# Mutating a nanobody against a Shewanella DUF1904 protein

The target was a DUF1904 domain-containing protein from Shewanella.

Target sequence: MPHLTIRGVSPYIAENISDSLFEQLSNICGNTRNSYTLELLASKQFTGTTPFLKFVLVEIFWFPREKPIQDAVECAIRDALTTADDSIKDIAVMFHVLDRERYYRNGKHF

Starting nanobody, numbered sequentially along the chain: EVQLVESGGGVVQPGGSLRLSCVASRIISSLDIAAWYRQTPGNQRDWLATILKDGTAFYADSVKGRFTVSRDNAKNTVYLQMNSLRPEDTALYYCRDKRNGYWGQGTLVTVSS

Predicted structure:
Amino acid sequence: MPHLTIRGVSPYIAENISDSLFEQLSNICGNTRNSYTLELLASKQFTGTTPFLKFVLVEIFWFPREKPIQDAVECAIRDALTTADDSIKDIAVMFHVLDRERYYRNGKHF
Amino acid sequence: EVQLVESGGGVVQPGGSLRLSCVASRIISSLDIAAWYRQTPGNQRDWLATILKDGTAFYADSVKGRFTVSRDNAKNTVYLQMNSLRPEDTALYYCRDKRNGYWGQGTLVTVSS
């Protein structure tokens, strides 16, 4: 595991970035790409800007690493998105720390 | 204004070596997290390696053991040492400032017998 969710991109963009992102993140985090999931979530977006500015929200649910690795993960995510669609101007990446005792995958703790 | 300048590309025989350099030329573009990519005609740019400010490096599986990324922070420079080069390594090689989103112009590497 890590598990990623993404809002504010097309299915094409999500599919386009997924393979490269899983390769980069697994090498940065020291795990296997088979552990990774990416879920594209449908959303309607509203912003305080006039005119509306598209907003991409990425959430990652993981067992945490030190700050330099966390920064490298954020950069890989933001870089993949902006490389795939240069019209994306506003990207938030949020890290959610999982408790190993409260996380199960196929009946096992990690 | 160009903020990243790659150099060191050229023609080399299979099994040979090259060292690429990427110099960040402005003070405001101090390299933090940097990467190397390559591109063949008609294809997307492929990620090769990432290097953190402290020198910690990560590699794509296709280049592990053959390529080494390093940096000299005093010179604001990142290097890519490429060994055991193969014809399939022929590509335009790009430096990327991942923190700020800048690309270099690319330097051409040709591996041919």
């Amino acid at each position: 595991m890590p598990h990623l969710t993404i809002r504010g991109v097309s299915p094409y963009i999500a599919e386009n970035i997924s393979d490269s992102l899983f390769e980069q993140l697994s090498n940065i985090c020291g795990n296997t790409r088979n552990s990774y999931t990416l879920e594209l979530l449908a959303s309607k977006q509203f912003t305080g800007t006039t005119p509306f500015l598209k907003f991409v929200l990425v959430e990652i649910f993981w067992f945490p690493r030190e700050k330099p690795i966390q920064d490298a993960v954020e950069c890989a995510i933001r870089d993949a998105l902006t490389t795939a669609d240069d019209s994306i101007k506003d990207i938030a990446v949020m890290f959610h720390v999982l408790d190993r005792e409260r996380y199960y995958r196929n009946g096992k703790h990690f | 204004e160009v903020q990243l300048v790659e150099s060191g590309g050229g023609v080399v025989q299979p099994g040979g070596s090259l060292r690429l350099s990427c110099v960040a030329s402005r003070i405001i573009s101090s390299l933090d997290i940097a990467a190397w990519y390559r591109q063949t005609p008609g294809n997307q740019r492929d990620w090769l390696a990432t290097i953190l400010k402290d020198g910690t490096a990560f590699y794509a599986d296709s280049v592990k053991g053959r390529f080494t990324v390093s940096r000299d922070n005093a010179k604001n420079t990142v290097y890519l040492q490429m060994n055991s080069l193969r014809p399939e390594d022929t590509a335009l090689y790009y430096c990327r400032d991942k923190r700020n989103g800048y690309w270099g112009q690319g330097t051409l590497v040709t591996v041919s017998s």

All structures and binding effects described here, however plausible, were computed rather than measured.

## R96N+R99W

The starting nanobody served as the first template, the best design so far. In its CDR3, R96 formed a salt bridge with target D79, while R99 paired with target D71 and made a backbone hydrogen bond to target R78. The R96N+R99W mutant was predicted to be a far worse binder than the template.

It could not be placed reliably on the target. Removing positive charge opposite aspartates was a likely cause, though neither mutation could be blamed individually.

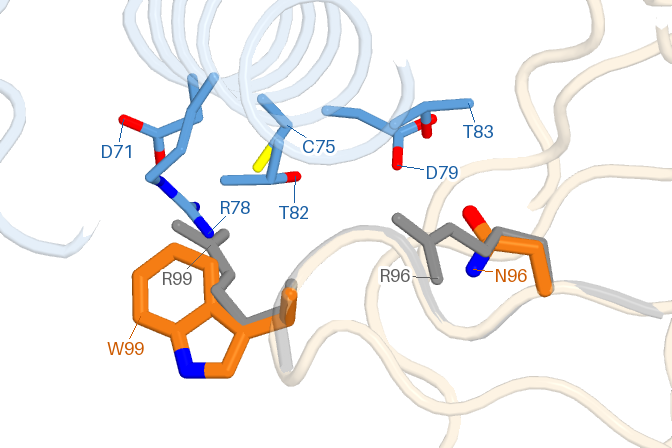
R96N+R99W laid onto the template's pose near target D71, R78 and D79, with old side chains gray, new ones orange and target residues blue. Throughout, dashed lines are the polar contacts of just the one model drawn; the description keeps to bonds found in a majority of the models.

## K98I

K98, also in CDR3, hydrogen-bonded to target Q24, lay against C75 and formed a salt bridge with D79. With K98I, the nanobody was expected to bind much less avidly.

No dependable binding mode emerged. Isoleucine is branched and cannot hydrogen-bond through its side chain, which probably made it a poor neighbor for the target's D79 carboxylate.

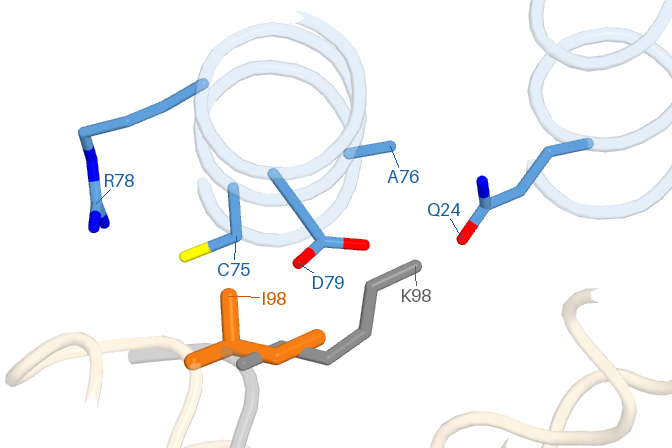
K98I beside target Q24, C75 and D79.

## F58E+R99M

F58 in CDR2 rested on target N27, I28 and I69, and R99 supplied the charge opposite target D71. In silico, F58E+R99M lowered affinity sharply.

The modelled complex was too uncertain to interpret. A carboxylate beside the target's isoleucines and a neutral methionine beside its aspartate could each have been costly.

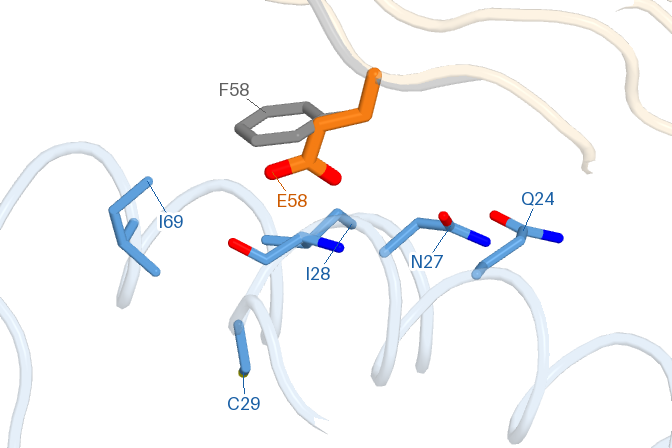
F58E laid onto the template's pose near target N27, I28 and I69.

## R99H

This mutation changed only R99, the CDR3 partner of target D71 and R78. For predicted binding, R99H made the nanobody far inferior to the template.

Its position on the target was unresolved. Histidine is shorter than arginine and mostly neutral, so it presumably could not sustain the salt bridge.

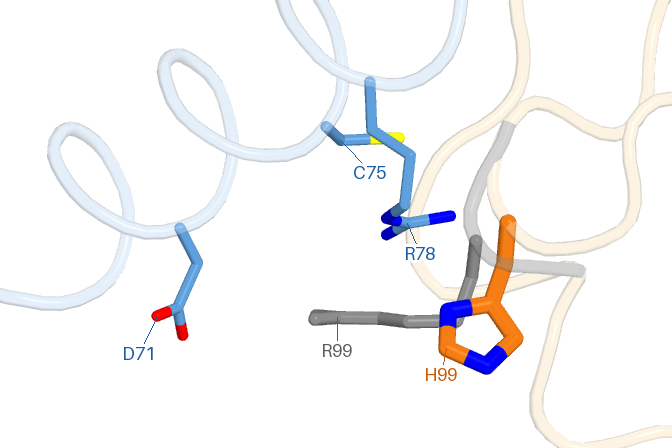
R99H with target D71, C75 and R78.

## Y59K

Y59 in CDR2 met target N27 through a backbone hydrogen bond. The Y59K mutant was computed to be about as good a binder as the template, which was retained.

K59 only grazed target N27. Elsewhere, binder W47 gained contact with N27, and binder I33 lost contact with target A72. Because the original bond involved backbone, the side chain at position 59 may have mattered little.

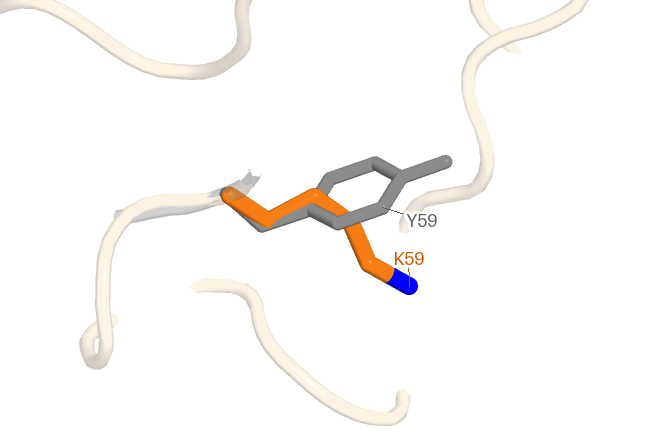
Y59K, with no target residue close enough to be drawn.

## L52E

L52 in CDR2 leaned against target P68. With L52E, the nanobody was predicted to bind far less avidly.

No convincing complex resulted. Glutamate brought a charge to the nonpolar patch around target P68 and I69, where it would probably shed water without finding a compensating partner.

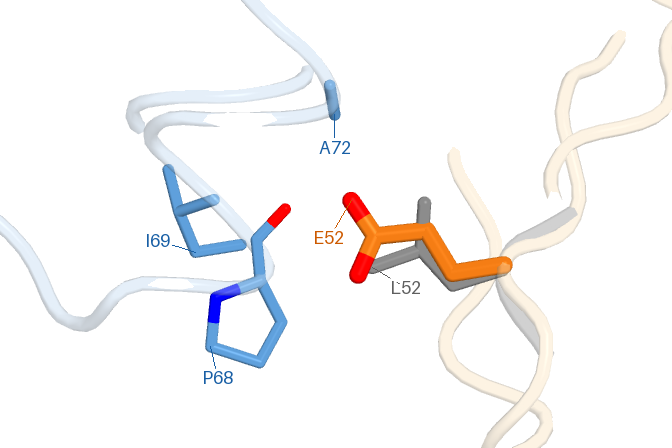
L52E overlaid on the template's pose beside target P68, I69 and A72.

## F58T

Here threonine replaced the binder's F58 ring, which covered target N27, I28 and I69. In silico, F58T caused a large drop in affinity.

The mutant had no well-defined placement. A small, partly polar side chain likely could not cover the hydrophobic surface that the ring had spanned.

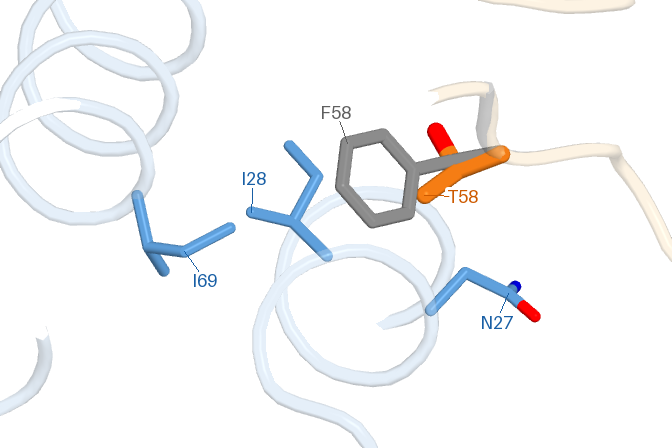
F58T overlaid on the template's pose near target N27, I28 and I69.

## F58Y

This mutation added a hydroxyl to the same ring over target N27, I28 and I69. In terms of modelled binding, F58Y left the nanobody far inferior to the template.

There was no trustworthy structure to explain so large an effect from so small a change. The hydroxyl may have been hard to accommodate in this particular template.

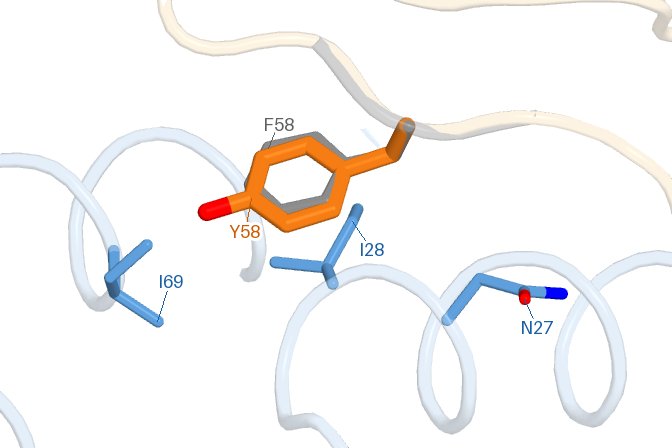
F58Y laid onto the template's pose with target N27, I28 and I69.

## I33Q+F58W

I33 in CDR1 touched target D71 and A72, close to the patch under binder F58. The I33Q+F58W mutant was predicted to be a much worse binder than the template.

Q33 lay against target C75 instead, while W58 kept the old ring's contacts and reached target A72. Binder Q44 lost its hydrogen bond to target N16, and binder R99 its salt bridge to D71. Together, the mutations may have shifted the nanobody, gaining local packing at the expense of polar bonds elsewhere.

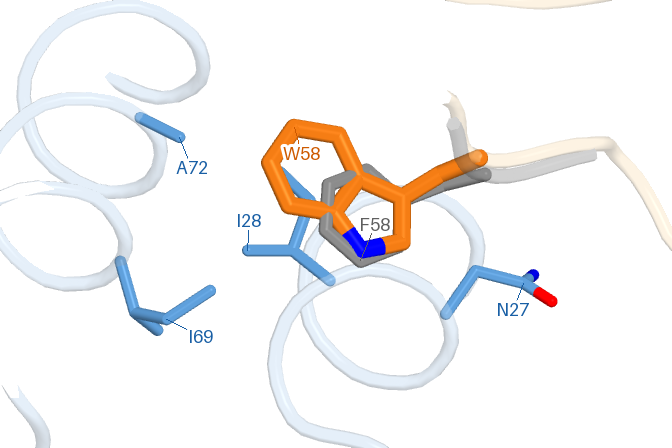
F58W against target N27, I28, I69 and A72.

## K53Y

K53 in CDR2 had no persistent contact with the target. With K53Y, the nanobody was expected to bind more avidly, and this mutant became the template.

Y53 made no lasting contact either, and binder I33 lost its packing against target A72. The contacts did not explain the gain, although an effect on the loop's conformation was possible.

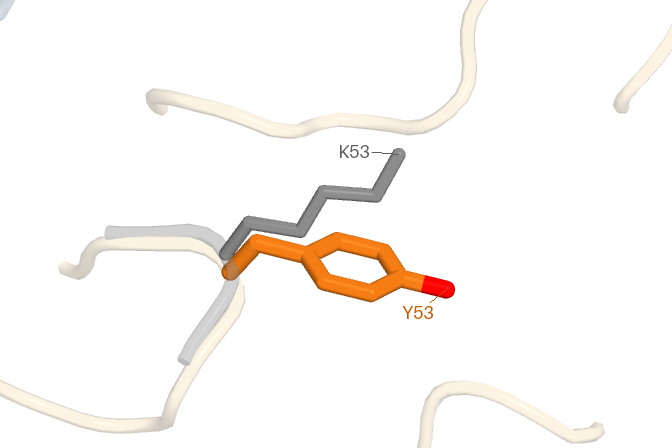
K53Y, with no target residue near enough to be shown.

## F58Y+K98S

In the template carrying K53Y, F58 still covered target N27, I28 and I69, while K98 hydrogen-bonded to target Q24 and paired with D79. In silico, F58Y+K98S raised affinity, and both mutations were carried forward.

Y58 stayed on target N27 and I28 but left I69. S98 gave up the Q24 bond and the salt bridge, yet nestled against target C75, hydrogen-bonded to D79 and made a backbone hydrogen bond to R78. A small polar residue may have let CDR3 settle closer. F58Y had fared badly alone, but the template had since changed and K98S was never tested separately, so the credit belonged to the pair.

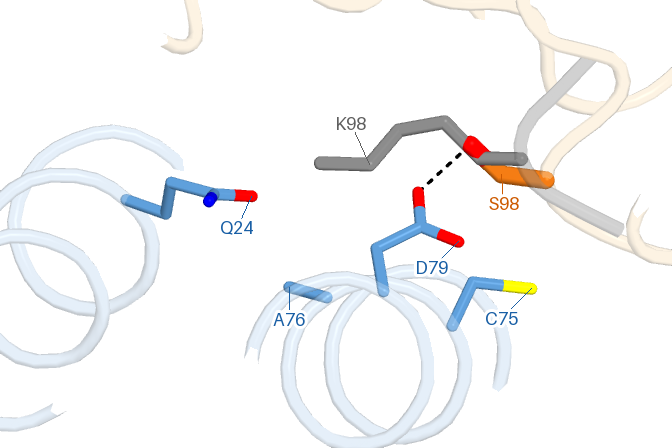
K98S among target Q24, C75, A76 and D79.

## S98A

S98A removed the hydroxyl from the CDR3 serine that contacted target C75, R78 and D79. For predicted binding, this made the nanobody inferior to the template.

A98 preserved the C75 contact and the backbone bond to R78, but not the hydrogen bond to D79. Binder W47 also lost contact with target E23, and binder Y59 its bond to N27. The serine therefore seemed to contribute through its hydroxyl as well as its small size.

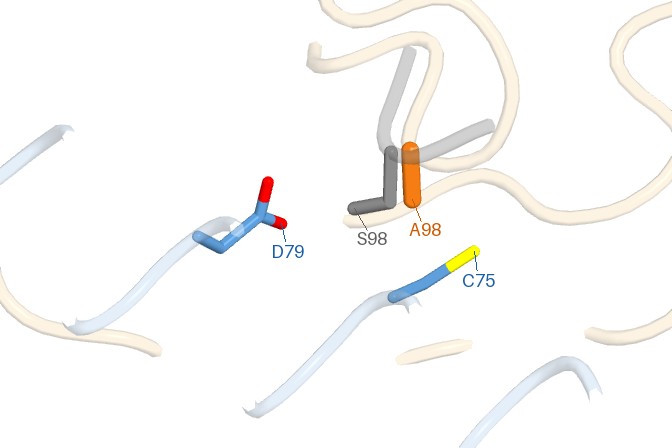
S98A next to target C75 and D79.

## I33V+L52F

Binder I33 now sat against target D71 and C75, while binder L52 only brushed P68, I69 and A72. The I33V+L52F mutant was computed to be a far worse binder than the template.

No reliable arrangement was found. Valine may have left a gap, or phenylalanine may have crowded the target helix, but these effects could not be separated.

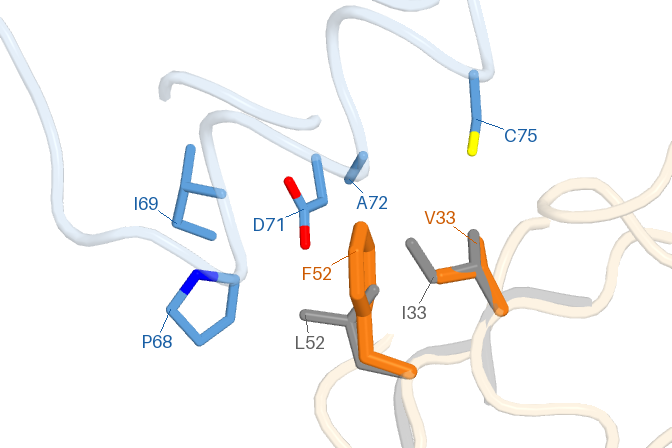
I33V+L52F laid onto the template's pose near target P68, D71, A72 and C75.

## I33Y

This mutation put an aromatic ring in place of the CDR1 isoleucine touching target D71 and C75. With I33Y, the nanobody was predicted to bind much less avidly.

Y33 nevertheless hydrogen-bonded to target D71 and pressed against D71, A72 and C75, so the contacts did not account for the loss. The bulkier, more polar residue may have carried a cost in strain or desolvation.

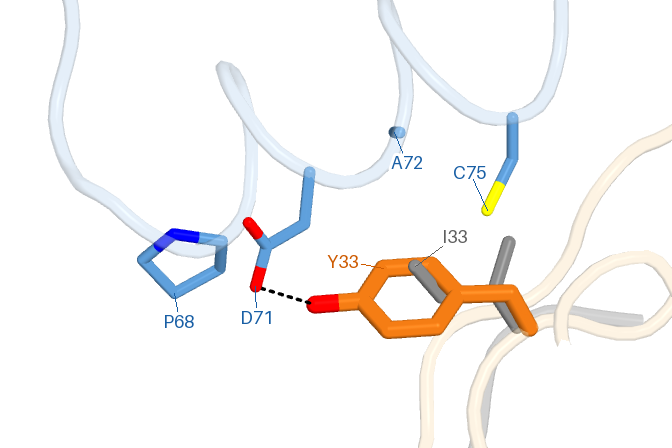
I33Y with target P68, D71, A72 and C75.

## Y58T+R99K

Binder Y58 lay over target N27 and I28, and binder R99 both rested on target D71 and paired with its charge. In silico, Y58T+R99K lowered affinity greatly.

T58 still touched N27 and I28. K99 kept the backbone bond to target R78 but lost D71 despite its positive charge. Arginine's reach and broad guanidinium group may have been needed, although losing the ring at position 58 could also have caused the decline.

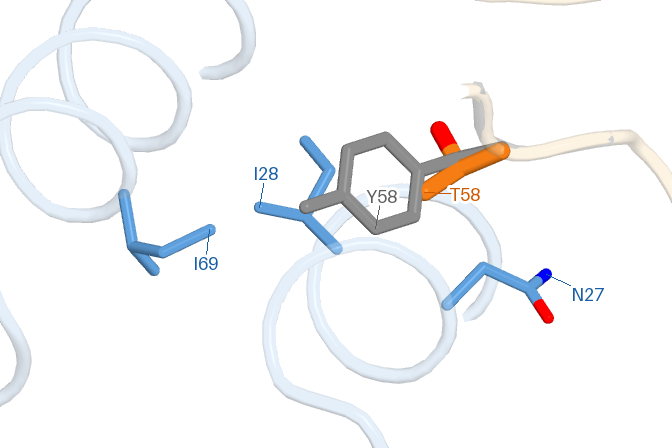
Y58T beside target N27, I28 and I69.

## R96H

R96 in CDR3 lay against target D79, formed a salt bridge with it and hydrogen-bonded to T82. In terms of expected binding, R96H made the nanobody far inferior to the template.

H96 still touched D79 and hydrogen-bonded to it, but the salt bridge and the T82 bond were gone, as was binder W47's contact with target E23. A short, largely neutral side chain apparently could not replace a long, charged one.

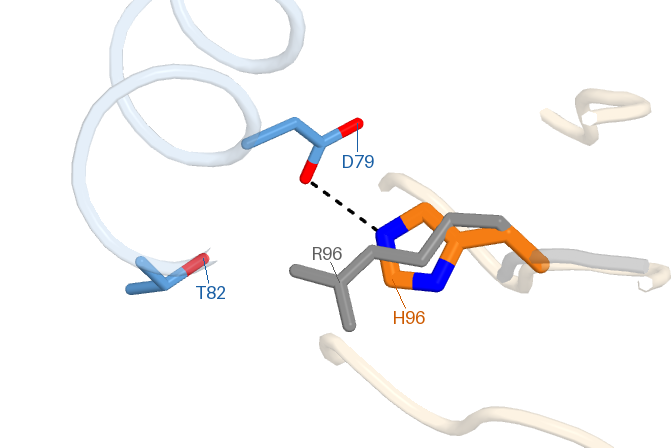
R96H with target D79 and T82.

## S98W+G101D

In CDR3, S98 fitted against target C75, R78 and D79, while G101 only skimmed R78. The S98W+G101D mutant was modelled as a much worse binder than the template.

Its binding geometry remained uncertain. Tryptophan was probably too large for the serine's place, and aspartate may have restricted the loop or brought unwelcome charge near target D79.

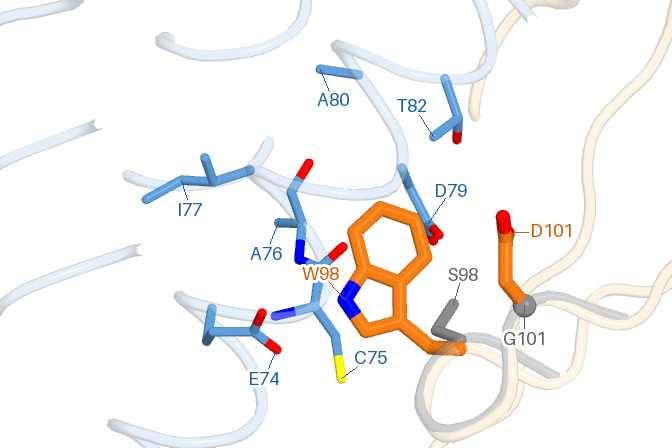
S98W+G101D overlaid on the template's pose near target E74, C75, D79 and T82.

## Y58W+R96F

Binder Y58 contacted target N27 and I28, and binder R96 engaged target D79 and T82. With Y58W+R96F, the nanobody was expected to bind far less avidly.

The mutant could not be positioned with any certainty. Phenylalanine offered none of arginine's polar bonds, and tryptophan may have overfilled its site, so either could have been responsible.

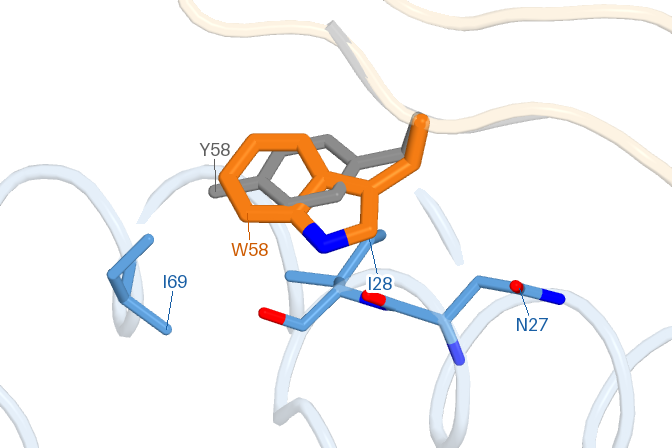
Y58W laid onto the template's pose near target N27, I28 and I69.

## K53Y+F58Y+K98S

The best design overall carried K53Y+F58Y+K98S. It was predicted to bind far better than the starting nanobody, and its interface was modelled with confidence.

Final sequence: EVQLVESGGGVVQPGGSLRLSCVASRIISSLDIAAWYRQTPGNQRDWLATILYDGTAYYADSVKGRFTVSRDNAKNTVYLQMNSLRPEDTALYYCRDSRNGYWGQGTLVTVSS

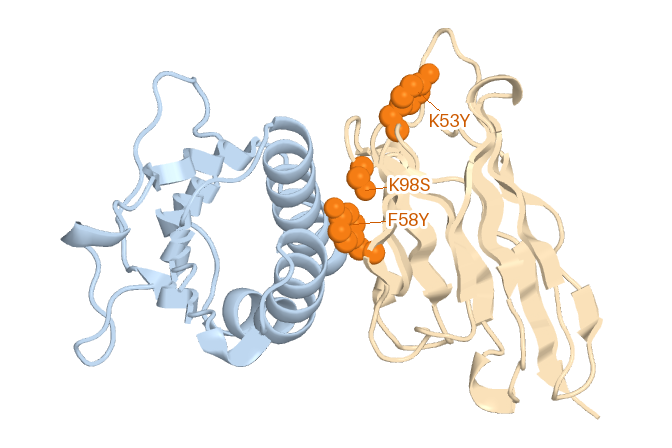
The whole final complex, with the target pale blue, the binder pale orange and the side chains changed by K53Y+F58Y+K98S as orange spheres.

## What this target wants from a binder

The predictions favored a CDR3 matched to the target helix bearing D71 and D79: arginine at 96 for D79 and T82, arginine at 99 for D71, and a small hydrogen-bonding serine at 98 for C75, R78 and D79.

Nearby, they favored medium-sized aliphatic residues at binder positions 33 and 52, and a single aromatic ring at 58 over target N27 and I28. Tyrosine at 58 succeeded only alongside Y53 and S98, and Y53 helped without steady target contact. The binder's framework, never mutated, completed the interface: Y37 bonded to target D79, Q44 to N16, D61 to E23 and K64 to N27, while W47 covered E23, Q24 and N27. Binder position 59 tolerated lysine without benefit.

The predictions argued against replacing either CDR3 arginine, putting hydrophobic bulk at 98, enlarging 33, shrinking 58 or pointing acidic side chains at the patch formed by target I28, P68 and I69.